The target, a DUF2493 domain-containing protein from Eubacteriales, poses a mixed chemical problem. Its site combines greasy side chains that favor burial, charged ones that need water or a polar partner, and a strand whose backbone offers hydrogen bonds.

Target sequence: MKVAVIGSRHAGEETYNLILRQLPKGCSQIITGGACGVDALAKRAAAELGVKHTCIRPRYQRYGRSAPLVRNIDIVENADCVLAFWDGQSKGTRHALGCCIKLGKPFKIFLITRHPIRMPNFLQN

Starting 71-residue minibinder: MEEEKRLFFILLGIIREAFPEHDNSEEFKKVAEAFKNAKNEKELKKAKKLLKKLYKSLNGKSYFSVEVPNQ

Backbone model:
Amino acid sequence: MKVAVIGSRHAGEETYNLILRQLPKGCSQIITGGACGVDALAKRAAAELGVKHTCIRPRYQRYGRSAPLVRNIDIVENADCVLAFWDGQSKGTRHALGCCIKLGKPFKIFLITRHPIRMPNFLQN
Amino acid sequence: MEEEKRLFFILLGIIREAFPEHDNSEEFKKVAEAFKNAKNEKELKKAKKLLKKLYKSLNGKSYFSVEVPNQ
Repeated sequence: MKVAVIGSRHAGEETYNLILRQLPKGCSQIITGGACGVDALAKRAAAELGVKHTCIRPRYQRYGRSAPLVRNIDIVENADCVLAFWDGQSKGTRHALGCCIKLGKPFKIFLITRHPIRMPNFLQN
Repeated sequence: MEEEKRLFFILLGIIREAFPEHDNSEEFKKVAEAFKNAKNEKELKKAKKLLKKLYKSLNGKSYFSVEVPNQ
């Protein structure tokens, strides 16, 4: 089973431990986008577990400013399921979740809210 | 609970964007109101069930879950 891990660029050790607990037992490959935060923690988890890690990086030369969006589509298409460790704020993760929904890819969201979160004002109170 | 409601409301928006032919449907409005008006865990669970029912009707065999670790 190929598992894509996506999420916030700000994540601590509690998120690392969560990733380790939530990876399915049949995981044979971890796919990430090569970013900091959750992506970096997932790469570290793959190394600890001896699981293959595949990094799909943006191709800026070919796609310019759209490269991160195209990369998200590629990540989701290559995965059997997607785990999102998300603070509700990252637009990159929001886009990747939209890809999951459009492509019919199974996904799980783990709300990570122990780090500072910038909420839109209209959601406060 | 409010943080979780916010996440589900954002997720409802993402689902609406993915199925634009349904973006003005009464089904989306009903789910949005259920999350807006939920005042306790029982009402929140009902709102979550409505969202999952809507998602299944739009996306068949696909599934999702949202989990709040250590809560």

Initially, the binder's first helix covers target W86, L97 and I101, while its strand pairs with target F107, I109 and L111. All structures and binding outcomes here are computed, not measured in the lab. Each trial edits the best design so far, called the reference.

Trial 1 makes I15L, which looks like a step backward in predicted binding. Either side chain only grazes target I101 from the first helix, but binder A18 loses its contact with I101. The different branching may disturb neighboring packing.

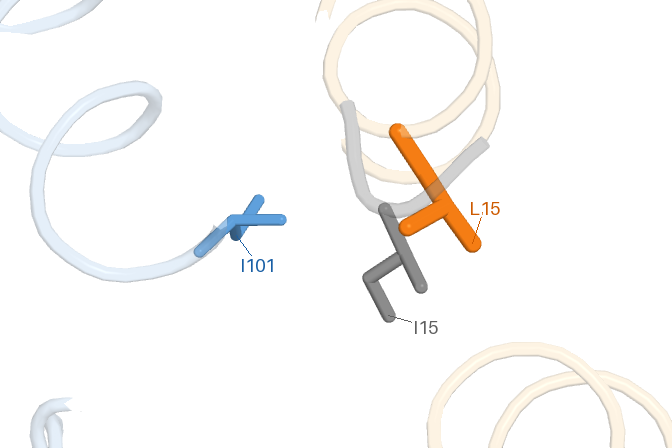
I15L beside target I101, with the old side chain gray, the new one orange and the target blue. The close-ups each come from a single predicted structure, whose polar contacts are dashed; a bond that most other predictions lack is treated as absent in the text.

Trial 2 sets L11F, N59K and S62N against the reference, and modelled binding is far inferior. Binder F11 adds target I101 to its contacts, and loop residue N62 adds target P106. However, K59 in the third helix loses asparagine's hydrogen bond to the I101 backbone. That loss or crowding by phenylalanine could be responsible.

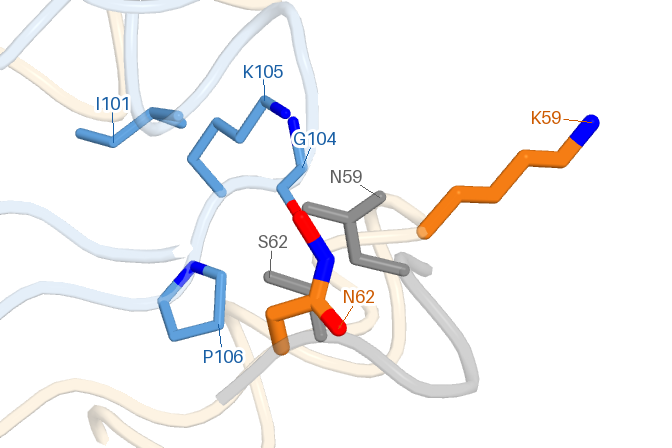
S62N and N59K with target I101, G104, K105 and P106.

For trial 3, E3K with F64P and E67L, the computed verdict is unfavorable. The binder shifts, and its strand loses backbone hydrogen bonds to target F107, I109 and L111. Proline suits strands poorly, making P64 a plausible cause, though it is not tested alone.

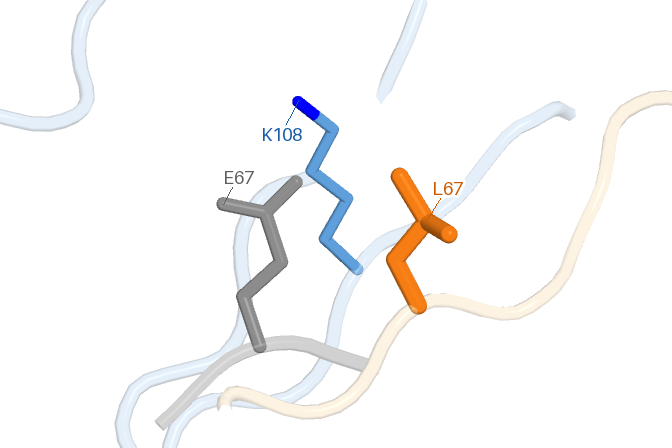
E67L near target K108, with the old binder laid onto the new pose.

Given I14L, Y63L and F64Y in trial 4, binding is expected to diminish. Binder L14 still meets target R94, L97 and I101, but the pose moves, and binder positions 63 and 65 lose their backbone bonds to target F107. Frayed strand pairing may again be the cost.

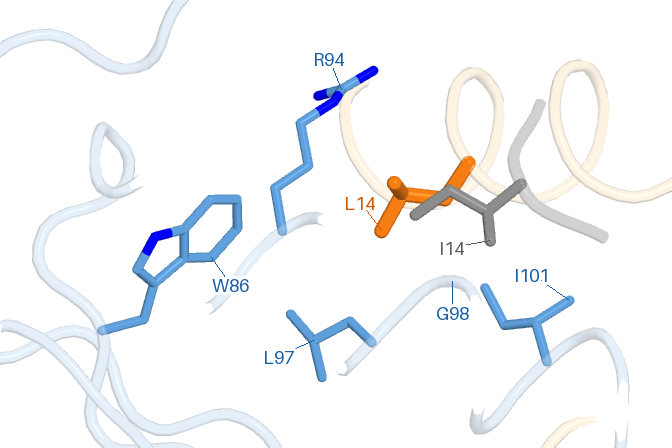
I14L among target W86, R94, L97 and I101.

Trial 5, N70A, looks like a wash in the prediction. Neither residue makes lasting contact with the target from the binder's tail, and the starting design remains the reference.

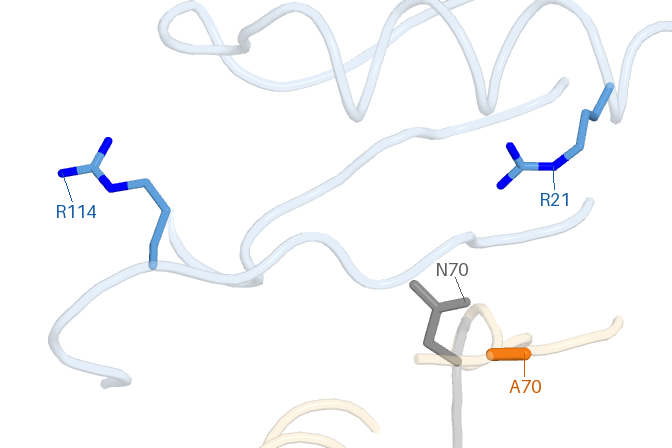
N70A with target R21 and R114.

Trial 6 compares E4D, R6M and E17K with the reference, and predicted binding is inferior. In the first helix, D4 sits clear of the target and M6 gains target I117, but the salt bridge from binder E17 to target R94 disappears. Placing a positive lysine near that arginine probably outweighs the added packing, although the edits are not separated.

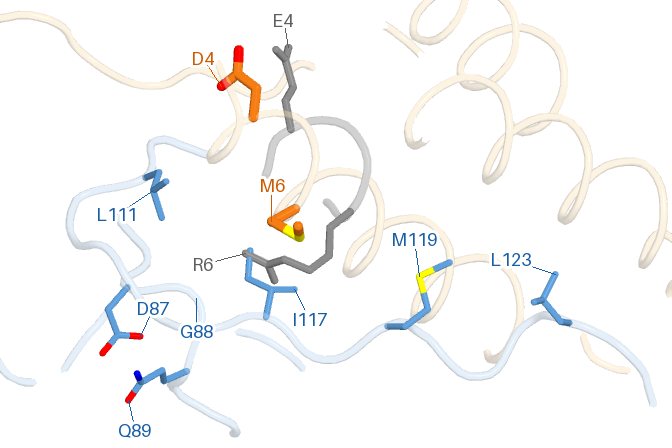
R6M and E4D with target Q89, L111 and I117.

For trial 7, E67Y, the computed verdict is neutral, and the edit is not kept. Like glutamate, tyrosine lies against target F110 and keeps the strand's bonds to target I109 and L111. Those bonds use the backbone, which may explain the tolerance.

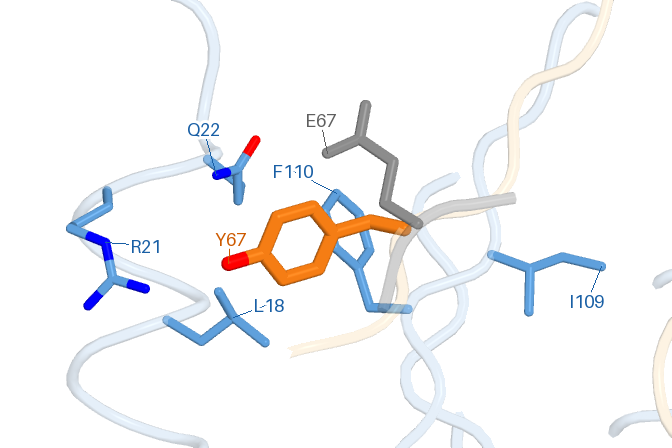
E67Y near target L18, I109 and F110.

With E3F, R6K and A18G in trial 8, expected binding is diminished. Binder F3 gains target L111 and R114, and K6 gains target I117, but G18 gives up alanine's fit against target I101 and K102. Glycine also tends to destabilize helices, so it may cancel those gains.

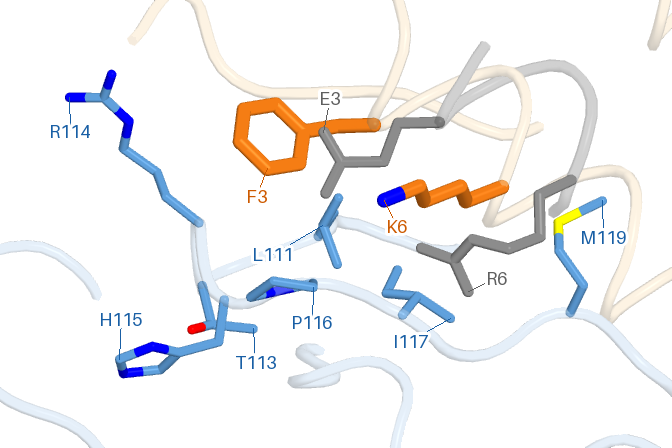
E3F and R6K with target L111, R114 and I117.

Trial 9, I10Q, looks like an improvement in predicted binding. This first-helix position still rests against target W86 and now hydrogen bonds to target R94. Glutamine seems suited to a border between greasy and polar surfaces, offering methylenes to one and an amide to the other. Q10 enters the reference.

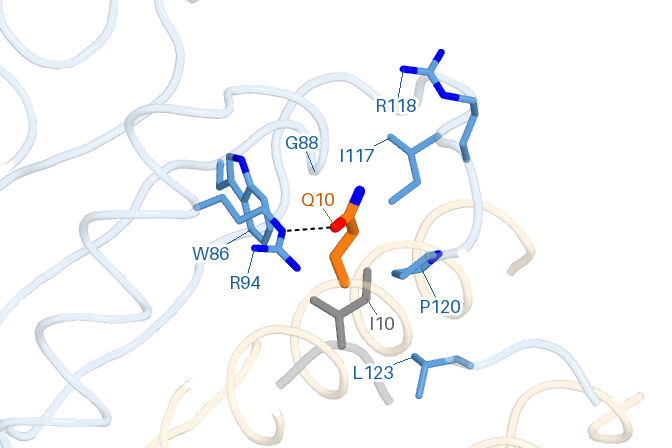
I10Q with target W86, G88 and R94.

Trial 10 weighs Q10L, I15F and Y63W against this new reference, and modelled binding is far inferior. Binder F15 meets target I101 and W63 meets target P106 and K108, but L10 cannot hydrogen bond to target R94, and binder L11 leaves target F107. The lost bond and the added bulk may both contribute.

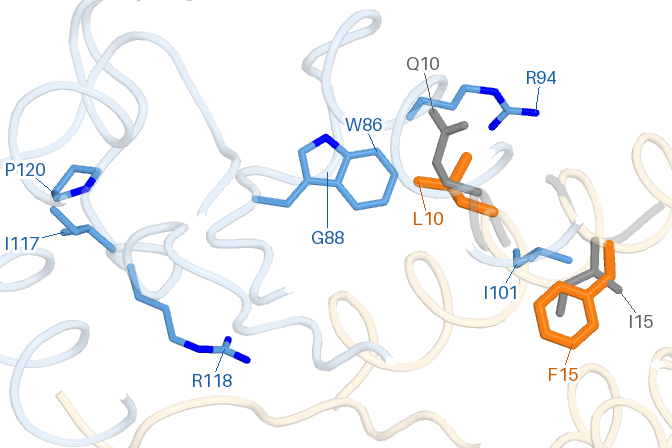
Q10L and I15F with target W86, G88, R94 and I101.

For trial 11, I15V with S62L and S65I, the predicted verdict is strongly unfavorable. Binder V15 and I65 gain contact with target I101 and K108, respectively, but L62 loses serine's hydrogen bond to the target G104 backbone. Target F107 also loses its backbone bond to binder Y63 and its contact with binder L11. Extra grease appears a poor substitute for these interactions.

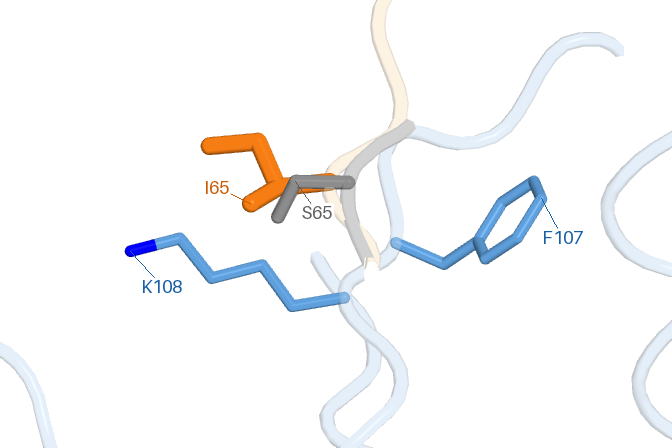
S65I beside target F107 and K108.

Given A18Q in trial 12, expected binding is essentially unaltered. Glutamine keeps target I101 and K102 and reaches G98 as well, suggesting that this end of the helix has room for a longer side chain without needing one. Alanine stays.

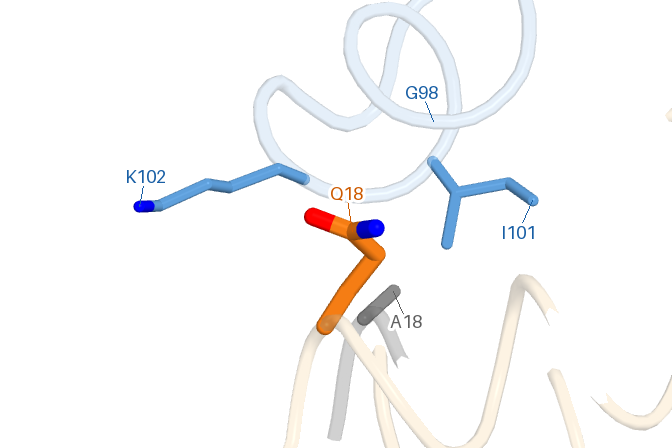
A18Q with target G98, I101 and K102.

Trial 13, E67A, comes out about even in the prediction and is set aside. Alanine preserves the backbone bonds to target I109 and L111 and the contact with F110. As with tyrosine, the main chain seems to matter most.

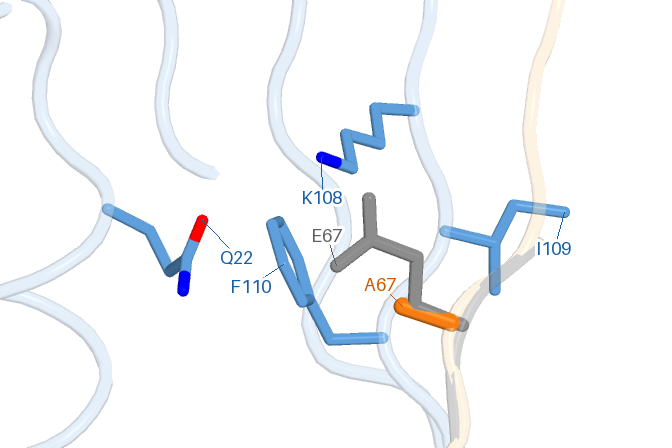
E67A with target K108, I109 and F110.

Trial 14 sets L11M against the reference, and computed binding is inferior. Methionine meets the same target residues, F107 and I109, while binder N59 loses its bond to the target I101 backbone. Branched leucine may seat the first helix better than a flexible chain does.

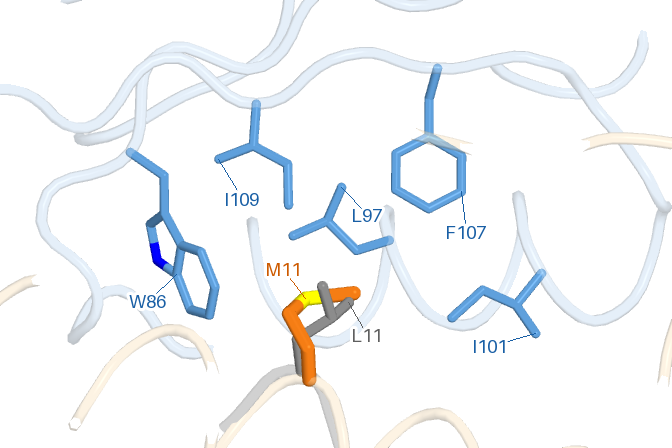
L11M among target I101, F107 and I109.

For trial 15, F9L, the predicted verdict is favorable. Phenylalanine has no persistent target partner, whereas leucine nestles against M119, P120 and L123 near the target's C terminus. Binder R6 and Q10 also gain hydrogen bonds to the backbones of target I117 and R118, respectively. The smaller side chain may let this segment settle along the first helix. L9 is carried forward.

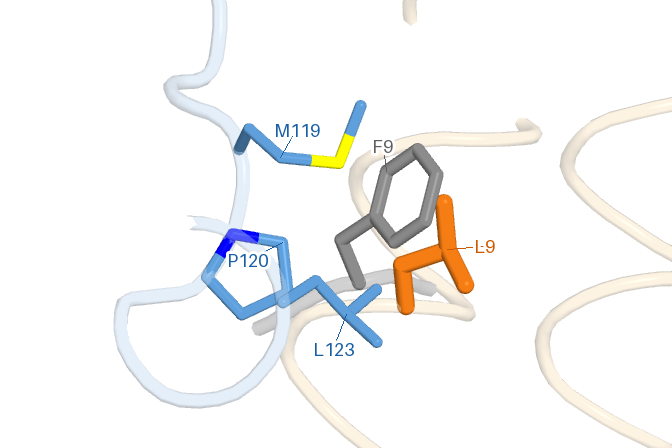
F9L with target M119, P120 and L123.

With P69V in trial 16, binding is expected to stay about the same. Just beyond the binder's strand, valine supplies the backbone NH that proline lacks, and it hydrogen bonds to target L111 and touches target F110. The contacts do not explain why no benefit follows, and proline stays.

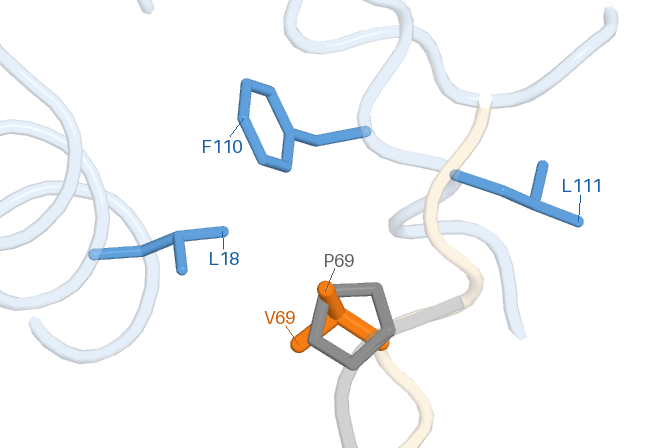
P69V with target L18, F110 and L111.

Trial 17, combining E3R, N40T and E67D, looks like an improvement in modelled binding. Binder position 3 trades target I117 for L111 and R114, plus a hydrogen bond to the T113 backbone. Binder T40 lies in a loop with no stable target contact. D67 retains the strand pairing but loses the salt bridge that E67 makes to target K108 in the current reference. Arginine's reach is the likeliest explanation, though it is not isolated, and all three edits are kept.

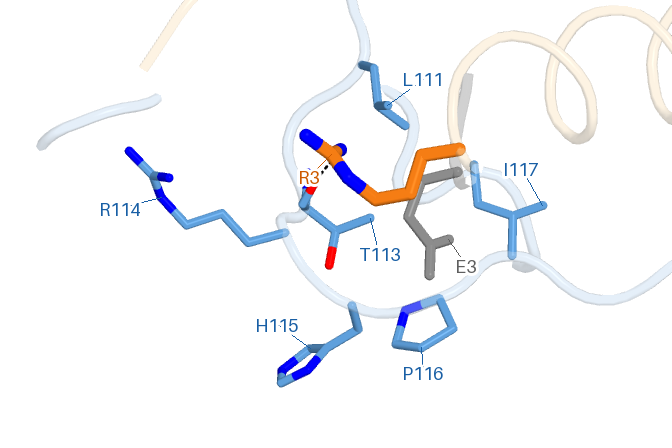
E3R with target L111, T113, R114 and I117.

The best design overall carries E3R, F9L, I10Q, N40T and E67D, and its predicted binding is far better than the start's, with a confidently modelled interface.

Final sequence: MEREKRLFLQLLGIIREAFPEHDNSEEFKKVAEAFKNAKTEKELKKAKKLLKKLYKSLNGKSYFSVDVPNQ

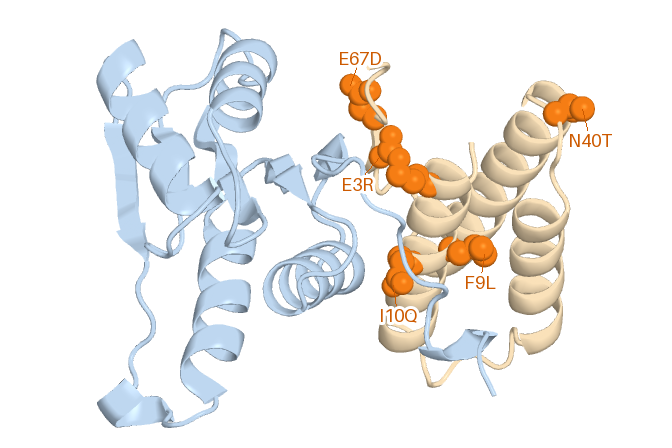
The final complex, with the target pale blue, the binder pale orange and side chains that differ from the start as orange spheres.

The predictions favor a binder helix with moderately sized aliphatic side chains: L7, L11 and I14 over the target patch around W86, I101 and F107, and L9 against target M119, P120 and L123. Around these they favor long polar side chains, with binder E17 pairing with target R94, and binder R3, R6 and Q10 bonding to the target's backbone. In the final model, Q10's partner is target R118 rather than R94.

They also favor intact pairing of binder positions 63, 65 and 67 with the target strand, supported by small polar N59 and S62. Position 67 tolerates varied side chains, and position 18 accepts alanine or glutamine. Leucine at 15 and methionine at 11 are each disfavored. On the weaker evidence of combined edits, so are proline within the strand, glycine at 18, a positive charge at 17, and trading hydrogen bonds for hydrophobic bulk.